Side-chain changes in a minibinder against the amidase AmpD

The target is the 1,6-anhydro-N-acetylmuramyl-L-alanine amidase AmpD from Bdelloidea.

Target sequence: MRSTGLFTIMVCLICAANFQYSMAEAVESRAAPVNTMLTGLADILRKAGLKVVEVAGWKTRGHGVMSSVKGIICHHTAGAKTGDYPSLAVVRDGRPDLKGPIAQLGLGRTGTWYVIAAGKAWHAGSTKDDSIYGNSNAIGIEAEGVGLPATDTGHKNWPEVQYQSYIKGVKALQKAYGVATARVLGHKEAAVPKGRKIDPNFSMAEFRAALNK

Starting binder sequence: QFFSDSYIQASEEQLIDAFNFIKKLVKKGDSPENRANINDQYRAFLKAVDPKTASPQLKRYYREVKEIERRYRQ

Modelled complex:
Amino acid sequence: MRSTGLFTIMVCLICAANFQYSMAEAVESRAAPVNTMLTGLADILRKAGLKVVEVAGWKTRGHGVMSSVKGIICHHTAGAKTGDYPSLAVVRDGRPDLKGPIAQLGLGRTGTWYVIAAGKAWHAGSTKDDSIYGNSNAIGIEAEGVGLPATDTGHKNWPEVQYQSYIKGVKALQKAYGVATARVLGHKEAAVPKGRKIDPNFSMAEFRAALNK
Amino acid sequence: QFFSDSYIQASEEQLIDAFNFIKKLVKKGDSPENRANINDQYRAFLKAVDPKTASPQLKRYYREVKEIERRYRQ
Repeated sequence: MRSTGLFTIMVCLICAANFQYSMAEAVESRAAPVNTMLTGLADILRKAGLKVVEVAGWKTRGHGVMSSVKGIICHHTAGAKTGDYPSLAVVRDGRPDLKGPIAQLGLGRTGTWYVIAAGKAWHAGSTKDDSIYGNSNAIGIEAEGVGLPATDTGHKNWPEVQYQSYIKGVKALQKAYGVATARVLGHKEAAVPKGRKIDPNFSMAEFRAALNK
Repeated sequence: QFFSDSYIQASEEQLIDAFNFIKKLVKKGDSPENRANINDQYRAFLKAVDPKTASPQLKRYYREVKEIERRYRQ
């Protein structure tokens, strides 16, 4: 890119700093998805160096398009205690009483990411601000874990390779979609009424702190 | 998400709030997304309330939510 900021900003350092800040904000806003399928998910995660499995049909799977990507919701599957991602079929297809997809992304115990749906998924339910954290506006991540006991301290129930992959993947998604760390919530934090959900069973404060490192 | 536990060790006040929220969602109408939300909410409530030991108020609410379950179940 031509040094547009430099050519214009040779005049004022304060103006240059404000212009660079405004340019960064504008670029992120213009890059944000609006009323679309998130077909870039696999590439975003692979570009971050993560192991990725593309679940067949994911680019057209969803309950419609995403309105935007303004938040990221962290979940656990409450699934079987063994296996990399034993909950895949349930997250992809749902159950008789809840049609899938249930999330856009899965995360296996080995740190492998499963790209399940580019479209809207039934992961959030009702939230404290659906315009940010609702199904139409937030990416849902279902990481494989038994999910008990409930906790908001440490991450002792999570293999370190999985926990670190969770952090790396969320950082990549944040960068790609312009999602601030304050908008990376656990389901337990986003869900209404208060107490409706307990997931994930690791500290969200520690997780968010790790996102900023 | 919909599969994780809900209302672990919830107070009676929290469960009353849960009931009122279900009623609010029912008033919003029957769209695919709202139906999914209603299903999530009544399932969480019915799992959290033991009708054998609940207060008289929560026993009444339990019966009402069972009727909502019948109406909104796939």

All structures and binding outcomes described here are computed predictions, not experimental observations.

Variant 1. S4E+E33D is predicted to leave the binder less able to bind than the starting design, which remains the baseline. Binder S4 hydrogen-bonds to target D199, whereas glutamate finds no lasting partner, perhaps because the two acids repel. In the binder's second helix, the shorter D33 keeps the salt bridge to target K120, but loses contact with W122 and moves its hydrogen bond from N135 to S136. Either change could be responsible.

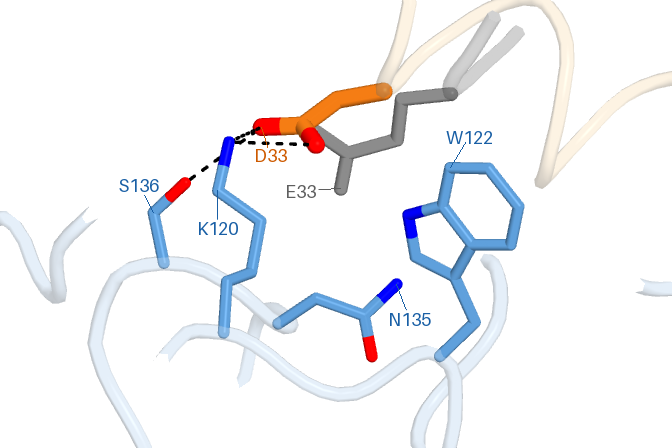
E33D near target K120, W122, N135 and S136, with the old side chain gray, the new one orange and target residues blue. Here and below, any dashes link polar atoms that lie close in one sampled model; the text follows the consensus of the predictions, so the two can differ.

Variant 2. Binding after A36V is predicted to be stronger, and this becomes the baseline. Both side chains rest against target W122 from the second helix, and the larger valine plausibly covers the indole ring better. The gain comes despite losses elsewhere, including the contact of binder F2 with that same tryptophan.

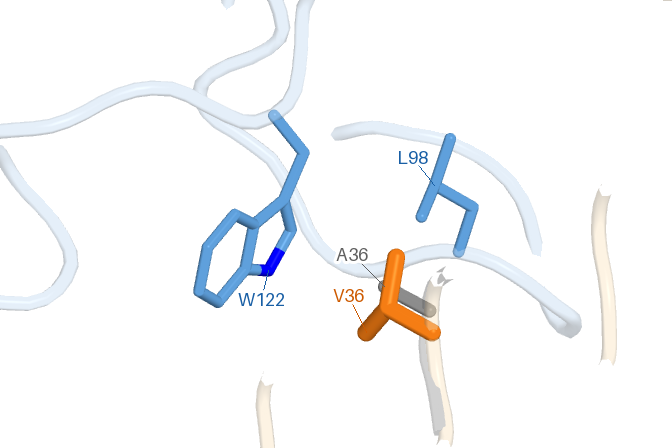
A36V beside target L98 and W122.

Variant 3. F21H+A44D is computed to be favorable for binding, and both changes are kept. In the first helix, H21 gives up phenylalanine's contact with target V192 but stays against S126 and P193, adding a hydrogen bond to S126. Binder A44 has no steady partner, whereas D44 forms salt bridges with target R196 and K197. Both changes appear to supply polar partners, though their shares cannot be separated.

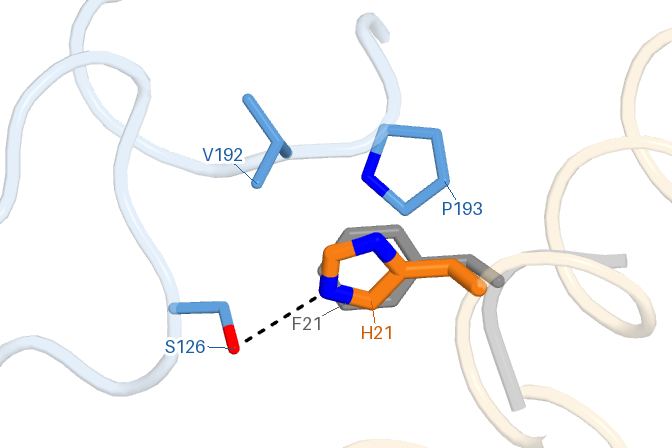
F21H beside target S126, V192 and P193.

Variant 4. F2Q+F3L+F19Y+R73K in the binder strengthens predicted binding and gives the new baseline. Beforehand, binder F2 lies against target V91, I102 and E142, and F3 against R95 and L98. Now L3 occupies the largely nonpolar site formed by target T77, V90, V91, I102 and E142, with a backbone hydrogen bond to T77. Binder Q2 meets target G79 and hydrogen-bonds to S87. Positions 19 and 73 make no steady contact before or after, so the rearranged N-terminal loop is the likelier cause.

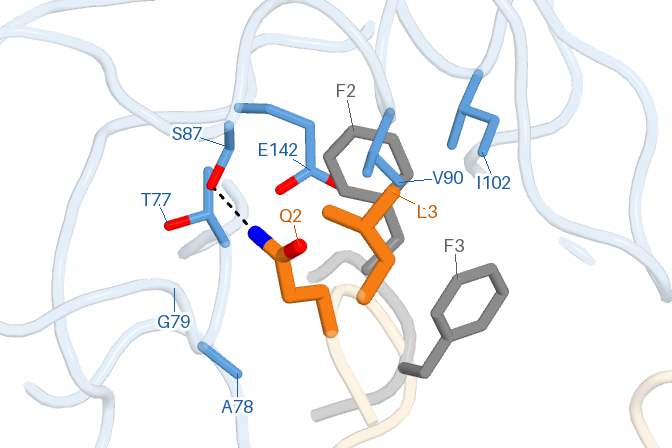
F3L and F2Q among target T77, A78, G79, S87, V90, I102 and E142.

Variant 5. L3Y+I8M+H21I+E33L is expected to leave the binder far less able to bind. The variant cannot be placed reliably on the target, so only the old contacts offer clues. Tyrosine may be too large for the L3 site, and methionine may alter the contact with target I198. The I21 and L33 side chains cannot supply the hydrogen bond to target S126 or the salt bridge to K120.

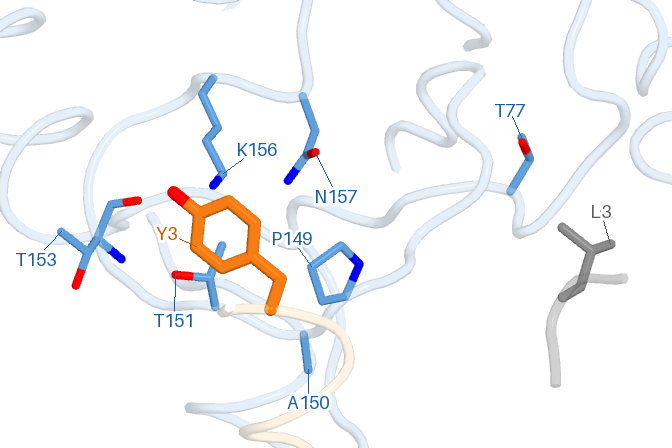
L3Y, laid onto the baseline pose, near target T77, P149, A150, T151, T153, K156 and N157.

Variant 6. Modelled binding after N37R is weaker. Binder N37 sits against target G125, and arginine also reaches S126 and forms a salt bridge with D130. Meanwhile binder S4 gains hydrogen bonds, but L3 loses target V91 and E142, and Q1 loses target R95. The new ion pair may not repay this disturbance of the loop.

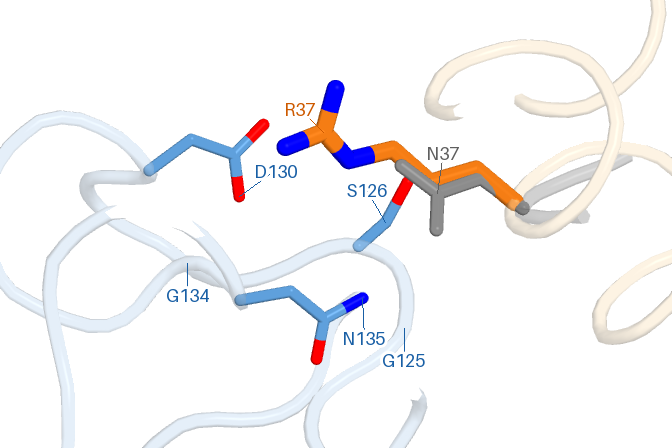
N37R near target G125, S126, D130, G134 and N135.

Variant 7. V36Y+D40W is predicted to be strongly unfavorable. Binder Y36 keeps valine's contact with target W122 and adds L98 and a hydrogen bond to the G125 backbone. Where binder D40 only grazes the surface, W40 presses on target H123, A124, G125, H187 and K197. Binder L3 again loses part of its site, suggesting that the large rings add contact at the expense of overall fit.

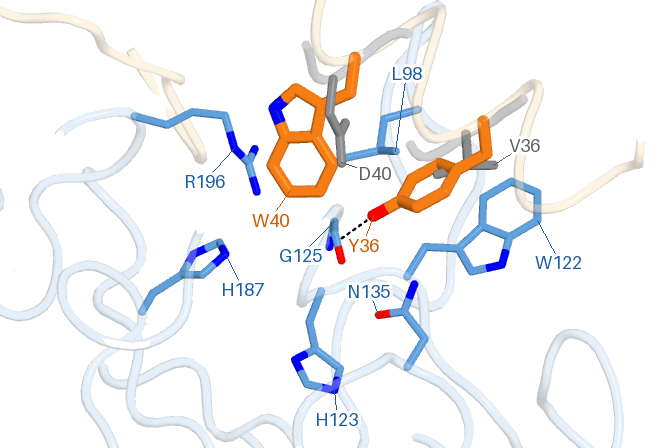
D40W and V36Y among target L98, W122, H123, G125, N135, H187 and R196.

Variant 8. L25K, in the binder's first helix, greatly weakens predicted binding. Leucine only brushes target S126, while lysine hydrogen-bonds to it. Elsewhere, binder L3 loses target V91, binder D5 its backbone hydrogen bond to K197, and binder D17 its contact with P193. The local contacts do not explain so large a penalty; leucine may help support the binder's own fold.

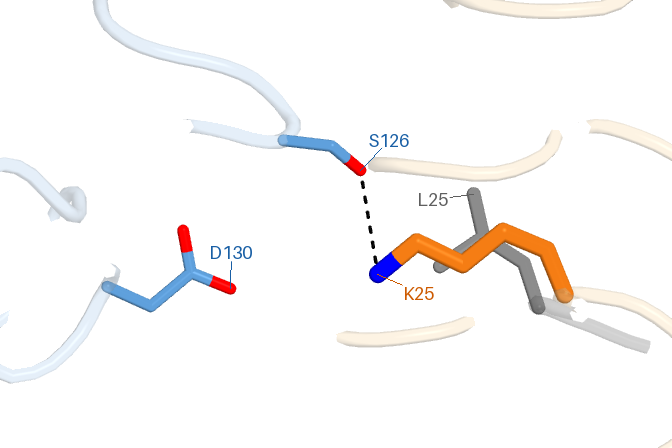
L25K near target S126 and D130.

Variant 9. S6M+Q14A+D17E+N37V is predicted to leave the binder much less able to bind. Binder position 6 stays marginal, position 14 loses a faint touch on target K194 and G195, and position 17 still meets target P193. Binder V37 keeps target G125 and adds S126, while L3 loses target E142. These modest shifts do not account for the size of the loss.

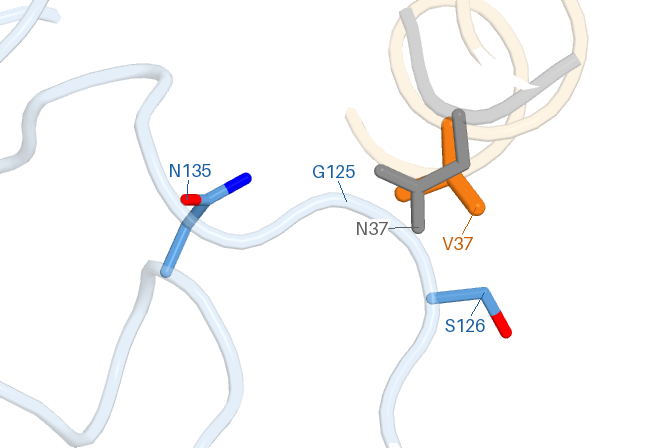
N37V beside target G125, S126 and N135.

Variant 10. Binding after Q1E+N37D+D40P+R43I is computed to be far weaker, and no dependable arrangement emerges. In the baseline, binder Q1 hydrogen-bonds to target D97 and binder R43 forms a salt bridge with it. The changes remove that positive charge and could put acids beside target D97 and G125. Proline may also distort the second helix, but none of these causes is isolated.

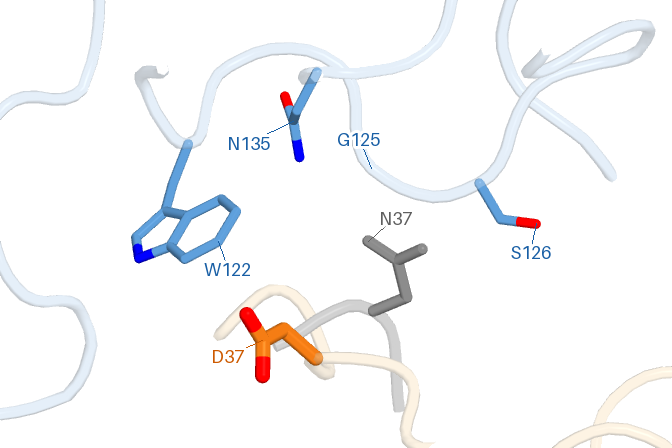
N37D, laid onto the baseline pose, near target W122, G125, S126 and N135.

Variant 11. Y7Q+E33T+N37Q+Q41Y is modelled as highly unfavorable, with the binder's placement uncertain. In the baseline, binder Y7 lies along target G195 and R196, while Q41 touches target R196 and hydrogen-bonds to the V192 backbone. Altering both, along with the partners of target K120 and G125, may remove too much support at once.

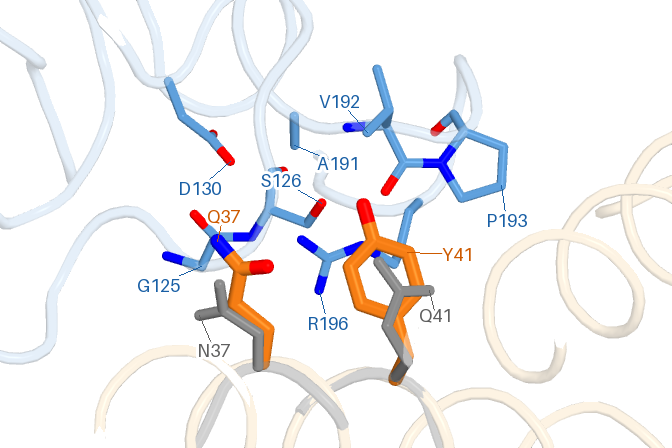
Q41Y and N37Q, laid onto the baseline pose, near target G125, S126, D130, A191, V192, P193 and R196.

Variant 12. Q2F+L3F+Q14H+H21F, which restores the starting phenylalanines at 2, 3 and 21, sharply weakens predicted binding. Binder F2 loses the hydrogen bond to target S87 and only skims R95. Binder F3 retains target T77, V90 and V91, but not I102, E142 or the backbone hydrogen bond. Binder F21 keeps its packing without the hydrogen bond to target S126, and position 14 stays peripheral. Aromatic bulk seems a poor substitute for these specific interactions.

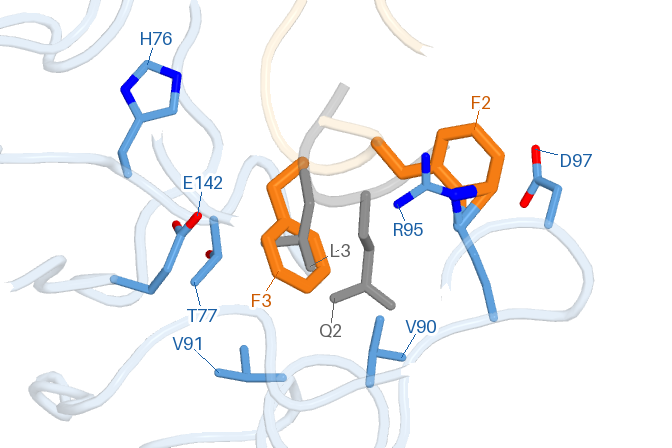
L3F and Q2F among target H76, T77, V90, V91, R95, D97 and E142.

Variant 13. Q2Y+S6Y+E33Y+N37T is expected to leave the binder far less able to bind, and its contacts cannot be assigned with confidence. Y33 lacks the charge that pairs with target K120, and Y2 may not fit where glutamine meets target G79 and S87. The changes at 6, previously marginal, and at 37, against target G125, could also contribute.

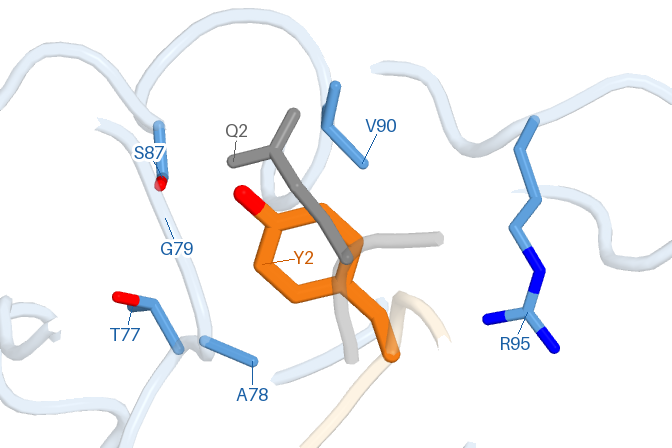
Q2Y, laid onto the baseline pose, near target T77, A78, G79, S87, V90 and R95.

Variant 14. Predicted binding after L3E+R43K is weaker. Binder K43 preserves the salt bridge to target D97, though not arginine's hydrogen bond to its backbone. Binder E3 keeps none of leucine's contacts, plausibly because a charge is costly to bury among valines and isoleucine. The loop shifts, with Q2 leaving target G79 and S87, and S4 reaching target H76, V146 and L148.

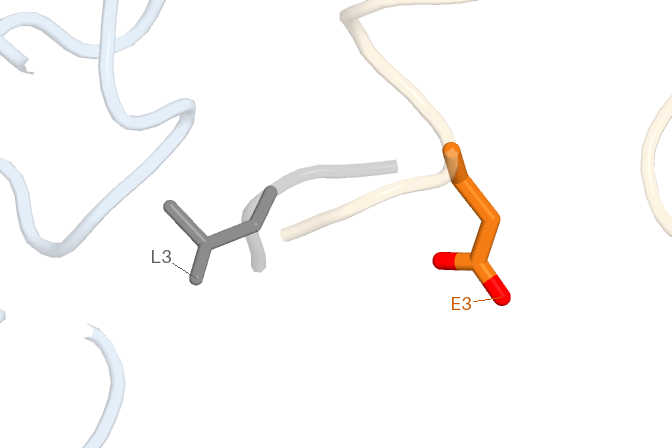
L3E, with the old binder laid onto the new pose and no target residue near enough to draw.

Variant 15. K28E+E33M is computed to be strongly unfavorable. Binder K28 lightly touches target D130, whereas E28 makes no steady contact and may be repelled. Binder M33 still rests on target W122 but gives up the salt bridge to K120 and the hydrogen bond to S136. Poorer charge matching at either position could explain the loss.

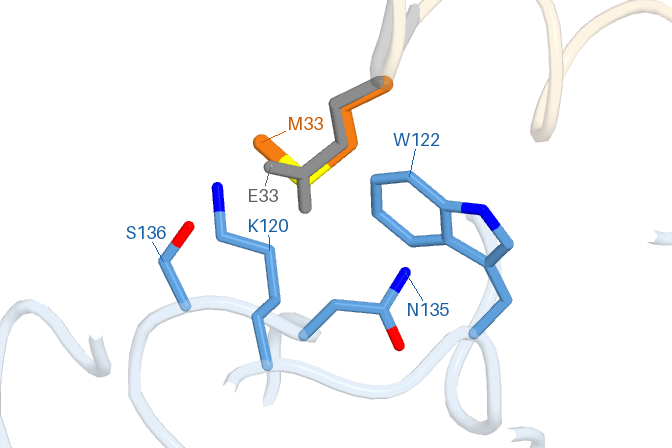
E33M near target K120, W122, N135 and S136.

The best design is variant 4, which carries F2Q+F3L+F19Y+F21H+A36V+A44D+R73K relative to the start. It is predicted to bind far better than the starting design, and its interface is modelled with confidence.

Final binder sequence: QQLSDSYIQASEEQLIDAYNHIKKLVKKGDSPENRVNINDQYRDFLKAVDPKTASPQLKRYYREVKEIERRYKQ

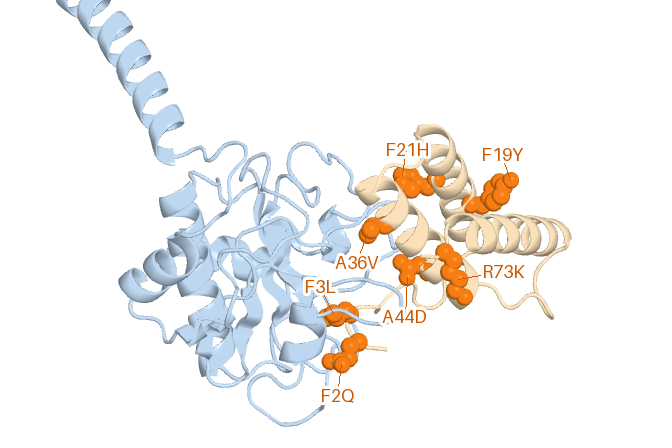
The whole final complex, with the target pale blue, the binder pale orange and side chains that differ from the start as orange spheres.

The predictions favor a binder that seats its N-terminal loop against the target and supports it with two helices. In the loop, they favor an aliphatic leucine at 3 for target V90, V91 and I102, together with a polar glutamine at 2 for target S87. Binder D5, Y7 and I8 follow the target stretch from G195 to I198. In the first helix, the favored residues are a ring that can hydrogen-bond to target S126 at 21 and leucine rather than lysine at 25.

In the second helix, the predictions favor a compact nonpolar valine at 36 against target W122, the only gain traced to a single change. Around it, the best design keeps asparagine at 37 and glutamine at 41, and matches charges: binder E33 with target K120, binder R43 with target D97, and binder D44 with target R196 and K197.

Arginine at 37 and lysine at 25 are each disfavored alone. Combined changes also argue against aromatics at 2 and 3, an acid at 3, large rings at 36 and 40, and replacing E33. Several variants gain a hydrogen bond or salt bridge yet lose predicted affinity, so preserving the fit of the loop and the existing charge pairs appears to matter more than adding contacts.